# Designing a minibinder against a HicB family antitoxin

The surface this binder covers is a stretch of target helix, flanked by a proline-containing loop on one side and short strands on the other. The target is a type II toxin-antitoxin system HicB family antitoxin from Phycisphaerae, possibly just one domain of it. Every structure and every effect on binding described here is computed, not measured.

Target sequence: MPARLRKNAKKRIDRPFAAAILRQAREVVTGYQVILRFEDGEYYGRGLEMPLAMGSGRTPDECVTSTREAMLVGVATLIEDGESPPLAATSGRRTEQINIRLTPEERTLIEESARAKGFRGISDYVRALAVSEAR

Starting binder, 80 residues: MKYILRLILYRLEERGVDYNDPDIQEIIEYLFEVMDKRSENMDETEKLAFMQLRAMKAVEAMEKVSEGKLTKEEVEAALN

Folding the sequences together gives this model.
Amino acid sequence: MPARLRKNAKKRIDRPFAAAILRQAREVVTGYQVILRFEDGEYYGRGLEMPLAMGSGRTPDECVTSTREAMLVGVATLIEDGESPPLAATSGRRTEQINIRLTPEERTLIEESARAKGFRGISDYVRALAVSEAR
Amino acid sequence: MKYILRLILYRLEERGVDYNDPDIQEIIEYLFEVMDKRSENMDETEKLAFMQLRAMKAVEAMEKVSEGKLTKEEVEAALN
């Protein structure tokens, strides 16, 4: 169609992504994991590596597919913007950090529990517990 | 929002829905109007979660429009 006619006839919605960007994003998300929860008769998903990426479904399979779509699009958007997506949890690299404040009693209790359960330090214990409970 | 629109378009494409169809385009525009209004007092994290969930329901509804099972007007009423 002539450019003038297309411009006047309808709005156009941009393509999701260039093929090369989507291909790269698919490679990145291959190792990504989904955390599922069941609530009020429906499954909800969150990306382990991308907790803000969400999905849902009436079955676990639908929910995983939906959540992985959100992660894929998130990664593709980051790549398109020139940003680095999160590393897969299976990479073994810990690139994320949080800071918490504890009372002296809380620190002692957590340290004692970590040692009793065989963890090398408080950070390893807190991470393991929080991740297990969040899943 | 760039991420949410891209997510909707990707999901529609995966389900074989022609998002250049005028009825589908109007539903998408209406969806963003509703989401923007209803999320205006949310922080960014809350808004993102809200929009992702609303967008998912909208994609399911738009698939039904493309199949002739719902009208544009029925979907827009449900999205409100």

The binder's first helix lies against target E69, V73 and E80 and the loop around P16. Its second helix reaches target I13, and its third covers the strands around M54. Each candidate is made from, and compared with, the best design so far.

1. Q52→T, L53→F and M56→W, all in the third helix, greatly weaken predicted binding. T52 loses the glutamine's hydrogen bonds to the backbone of target L52 and M54. F53 spreads onto target G55 and S56, while W56 leaves them and keeps only S66. Two large rings may compete for this patch.

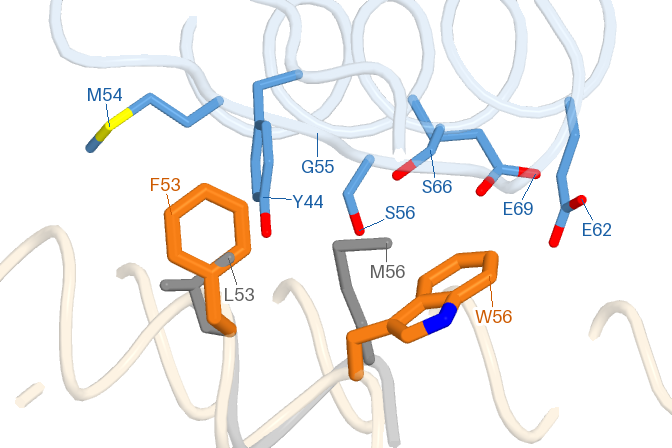
L53→F and M56→W near target Y44, M54, G55, S56 and S66, with old side chains gray, new ones orange and target residues blue. These views use one predicted model apiece and draw its polar contacts as dashes; the text follows the consensus of the predictions, so the two can differ.

2. With R6→K, Y10→F and Q52→T, the binder is predicted to bind less tightly. K6 preserves arginine's contacts, including the salt bridge to target E80, and F10 meets the same residues as tyrosine. The visible losses include position 52's backbone hydrogen bonds and binder R15's salt bridge to target E69. Y10's hydroxyl also goes, but its role is not isolated.

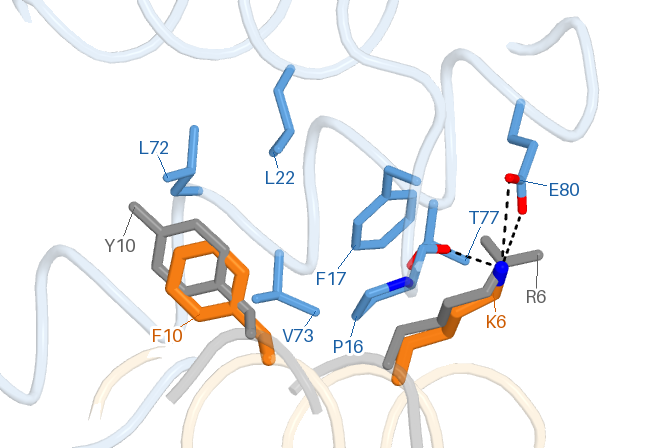
Y10→F and R6→K among target P16, F17, L22, L72, V73 and E80.

3. The K2→R, R11→H, L53→F variant is a weaker binder in the model. R2 still pairs with target E80 and D81 but leaves T77. H11, shorter and mostly neutral, gives up arginine's hydrogen bonds to target S66 and its salt bridge to E69. F53 touches only target Y44.

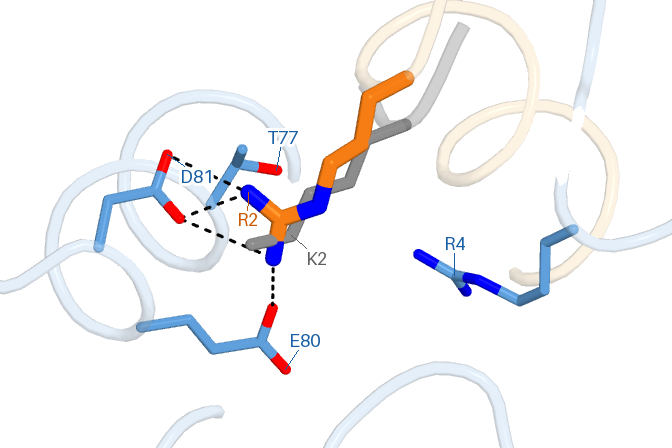
K2→R beside target T77, E80 and D81.

4. Y10→N, E29→G and Q52→I sharply weaken predicted binding, and the binder cannot be placed reliably. Y10 normally fills a largely hydrophobic patch of target L22, L72 and V73, for which asparagine seems too small and polar. Glycine also removes a salt bridge to target K11 and may loosen the second helix.

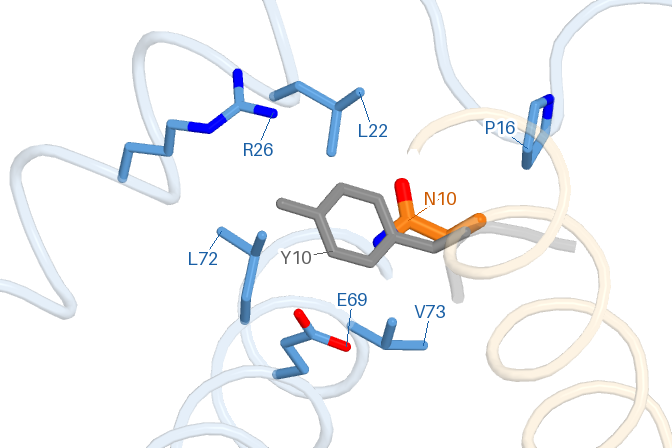
Y10→N near target L22, R26, E69, L72 and V73.

5. With R6→I, Q52→M and L53→T, the binder is expected to bind far less tightly. No trustworthy complex emerges, so the new contacts are unknown. Isoleucine cannot supply arginine's charge toward target E80, and threonine offers less hydrophobic surface to target Y44 and M54.

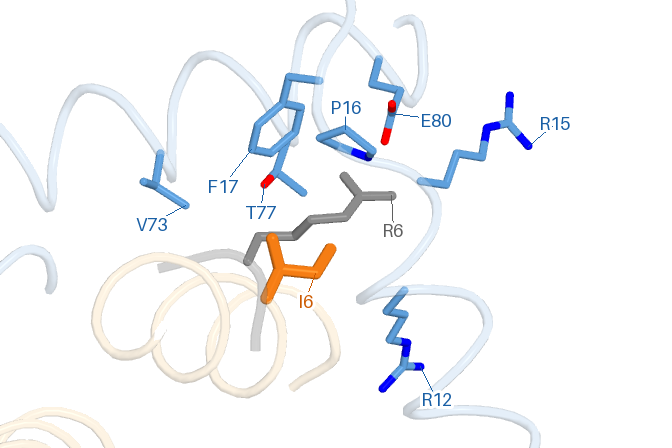
R6→I near target P16, F17 and E80.

6. The L9→A, E13→Q, L48→D variant is a weaker predicted binder. Alanine no longer reaches target I13 and P16, although Q13 now rests against P16. D48 still meets target L52, but a charge beside leucine is probably a poor match.

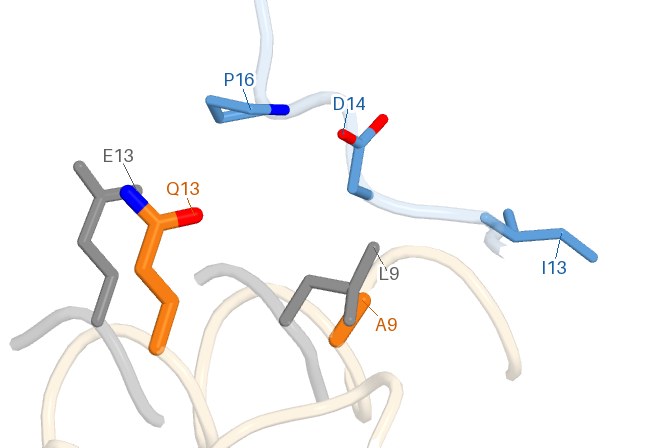
L9→A and E13→Q beside target I13, D14 and P16.

7. R6→E, E14→R and Q52→A greatly weaken modelled binding. E6 finds target R4, but loses the hydrogen bond to the P16 backbone and sits near the like-charged E80. A52 only grazes target M54. A new salt bridge from R14 to target E69 does not rescue the candidate.

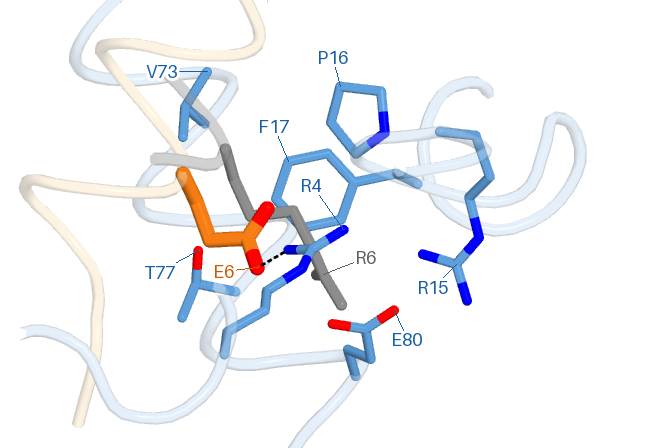
R6→E among target R4, P16, F17 and E80.

8. With R6→F, E29→P and L48→I, the binder is predicted to bind much less tightly. F6 retains target F17 but neither the hydrogen bond to P16 nor the salt bridge to E80. Proline drops the pairing with target K11 and may distort the second helix. I48 keeps its contact with target L52.

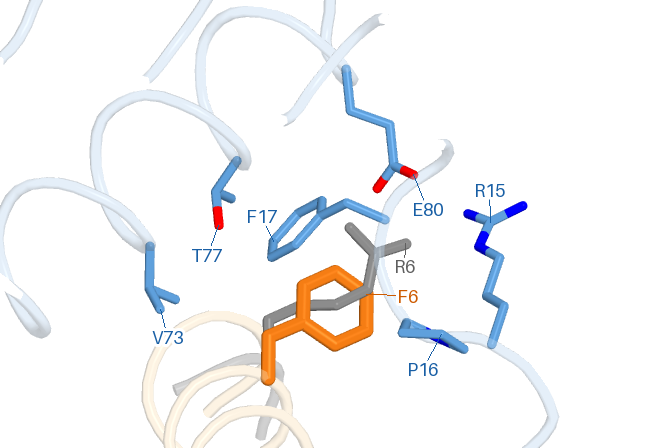
R6→F near target P16, F17 and E80.

9. The K2→R, E14→N, T45→V variant is about the same as the best design so far in predicted binding, and is not kept. R2 again holds target E80 and D81. N14 gains a hydrogen bond to target E69 as binder R15 loses its salt bridge there, and V45, like threonine, only brushes target L52.

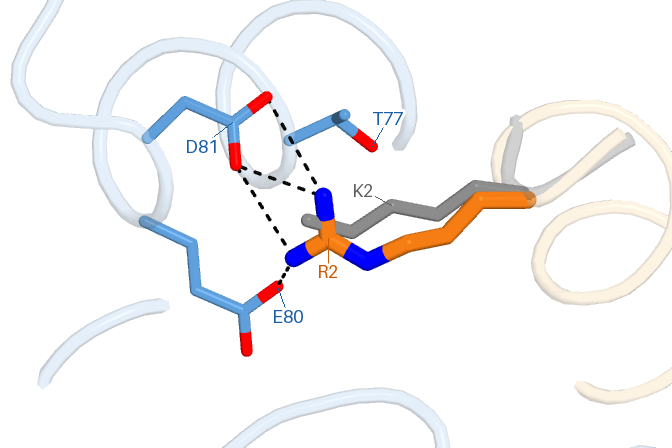
K2→R with target T77, E80 and D81.

10. N20→F, T45→M and Q52→F greatly weaken predicted binding. All add hydrophobic contact: F20 with target I13, M45 with L52, and F52 with L52, A53, M54 and A70. Yet position 52's hydrogen bonds disappear, as do the salt bridges from binder K2 and R15 to target E80 and E69. The extra bulk may disturb the fit.

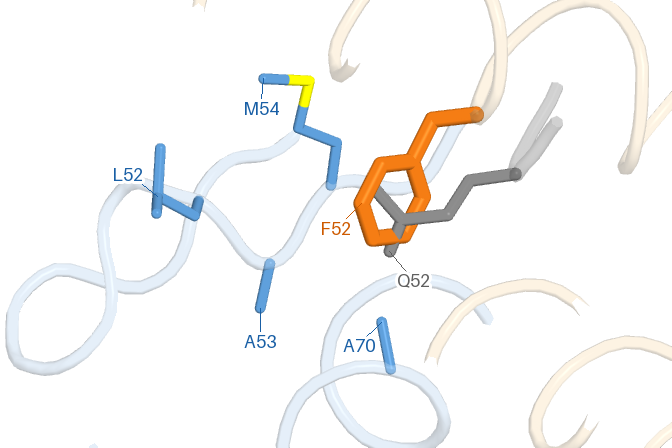
Q52→F against target L52, A53, M54 and A70.

11. With Y3→N, E14→M and E29→D, the binder appears in the model to bind less tightly. Y3 lies over target V73 and G74 and hydrogen-bonds to the A70 backbone, whereas N3 hardly reaches the helix, a plausible cause. D29 preserves the salt bridge to target K11, and M14 only skims target E69.

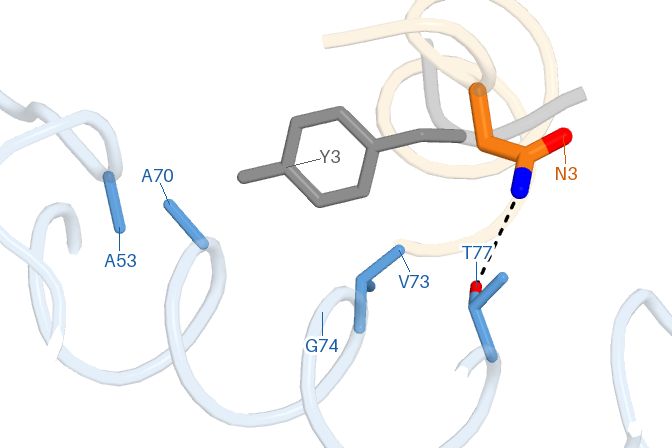
Y3→N near target A70, V73, G74 and T77.

12. The Y10→N, R11→F, R15→A variant is a far weaker predicted binder, with no dependable placement on the target. It removes both the tyrosine ring and the arginines that pair with target E69. Both candidates carrying N10 lose a defined complex, which suggests that the ring is an anchor.

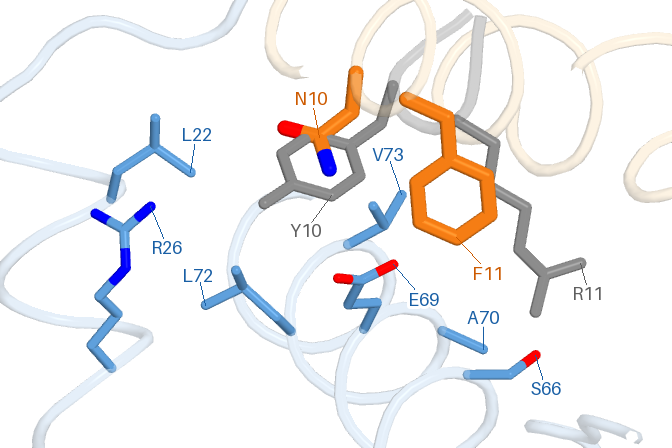
Y10→N and R11→F near target L22, S66, E69, L72 and V73.

13. R6→K, R11→L and Q52→T strengthen predicted binding, and this becomes the best design so far. K6 keeps arginine's contacts. L11 lies against target E69 without the former polar bonds, T52 scarcely touches target M54, and binder E13 gains a salt bridge to target R15. These contacts do not readily explain the gain. Candidate 2 shares K6 and T52, so keeping Y10, introducing L11, or both may make the difference.

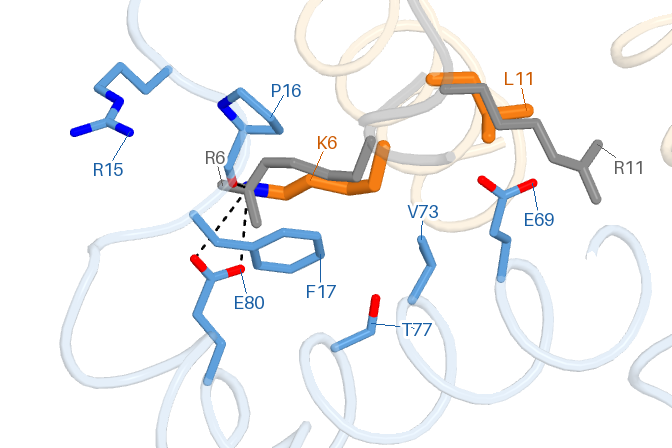
R6→K and R11→L near target P16, F17, E69 and E80.

14. With P22→D, A49→I and E60→K, the binder is expected to bind far less tightly. D22 stays clear of the target, I49 meets target M54 as alanine does, and K60 pairs with target E62. However, the binder shifts, and its N20 and Q25 lose their links to target I13. The larger I49 may force that movement.

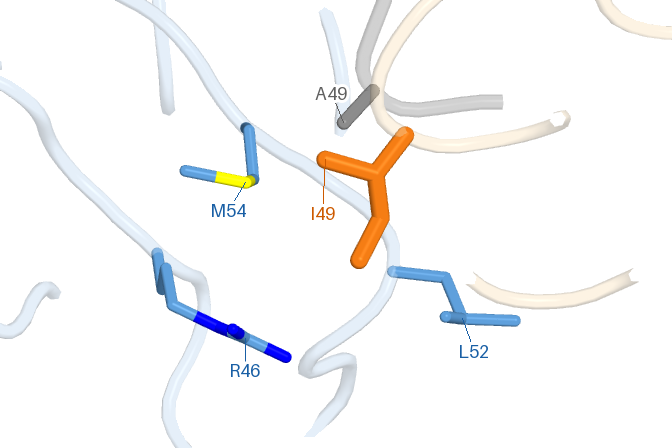
A49→I near target R46, L52 and M54.

15. The L9→F, E13→L, F32→Y variant is a weaker binder by prediction. F9 covers more of the target loop from I13 to P16, but binder Y19 and Q25 lose touch with target I13, perhaps crowded out. L13 forfeits the salt bridge to target R15, and Y32 makes no lasting target contact.

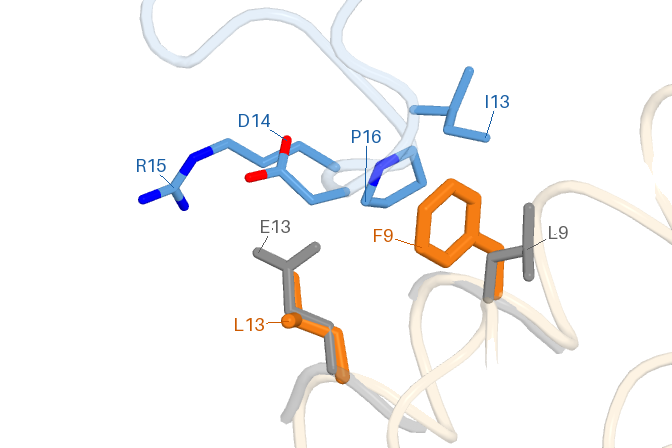
L9→F and E13→L along target I13, D14, R15 and P16.

16. Q25→L, D43→S and L53→F strengthen predicted binding, and all are kept. L25 gives target I13 a hydrophobic partner, while S43 stays off the interface. F53 extends from target Y44 and G55 onto M54 and S56, and binder K2 and L48 gain contacts with target T77 and M54, respectively. Better packing is a reasonable explanation, but F53 also appears in candidates 1 and 3, so its value may depend on its neighbors.

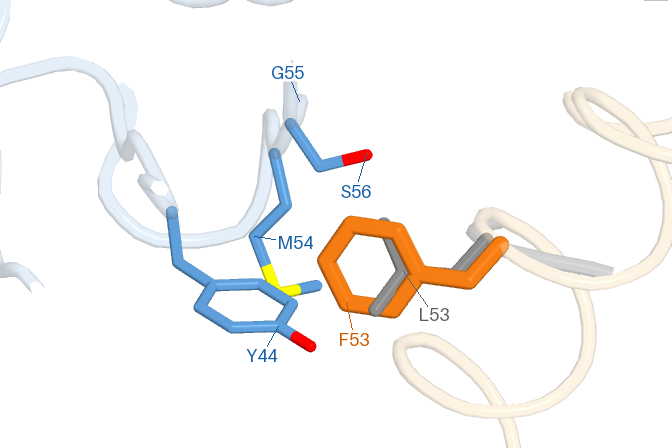
L53→F against target Y44, M54, G55 and S56.

Candidate 16 is the best design overall, with a confidently modelled interface and stronger predicted binding than the start. It carries R6→K, R11→L, Q25→L, D43→S, Q52→T and L53→F.

Final binder: MKYILKLILYLLEERGVDYNDPDILEIIEYLFEVMDKRSENMSETEKLAFMTFRAMKAVEAMEKVSEGKLTKEEVEAALN

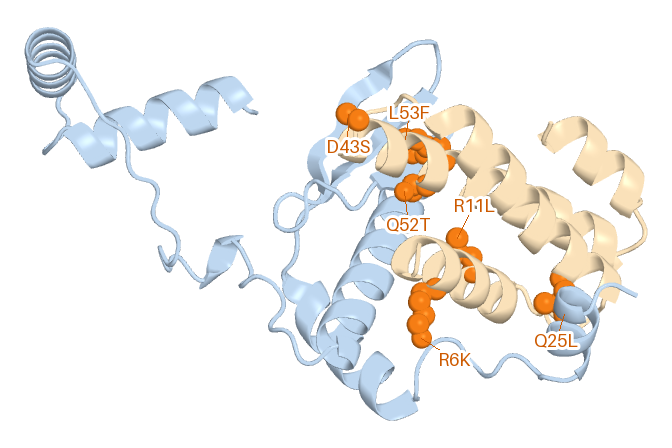
The whole final complex, with the target pale blue, the binder pale orange and side chains that differ from the start as orange spheres.

Since changes come in groups, each preference is an inference. On the binder's first helix, the predictions favor tyrosines at 3 and 10, flanking target V73, and positive side chains at 2 and 6, facing the acidic patch at target E80 and D81. They favor leucine at 9 against the target loop and glutamate at 13 for target R15, and they accept leucine at 11 beside target E69. Hydrophobic side chains suit the rest: Y19 and L25 around target I13, and L48, a small A49, F53 and M56 over the region of target M54 and G55.

The predictions disfavor small polar replacements for the tyrosines, loss of positive charge at 6, and glycine or proline at 29. They also caution against extra bulk at 9, 49, 52 and 56, since added contact in one place can accompany losses elsewhere.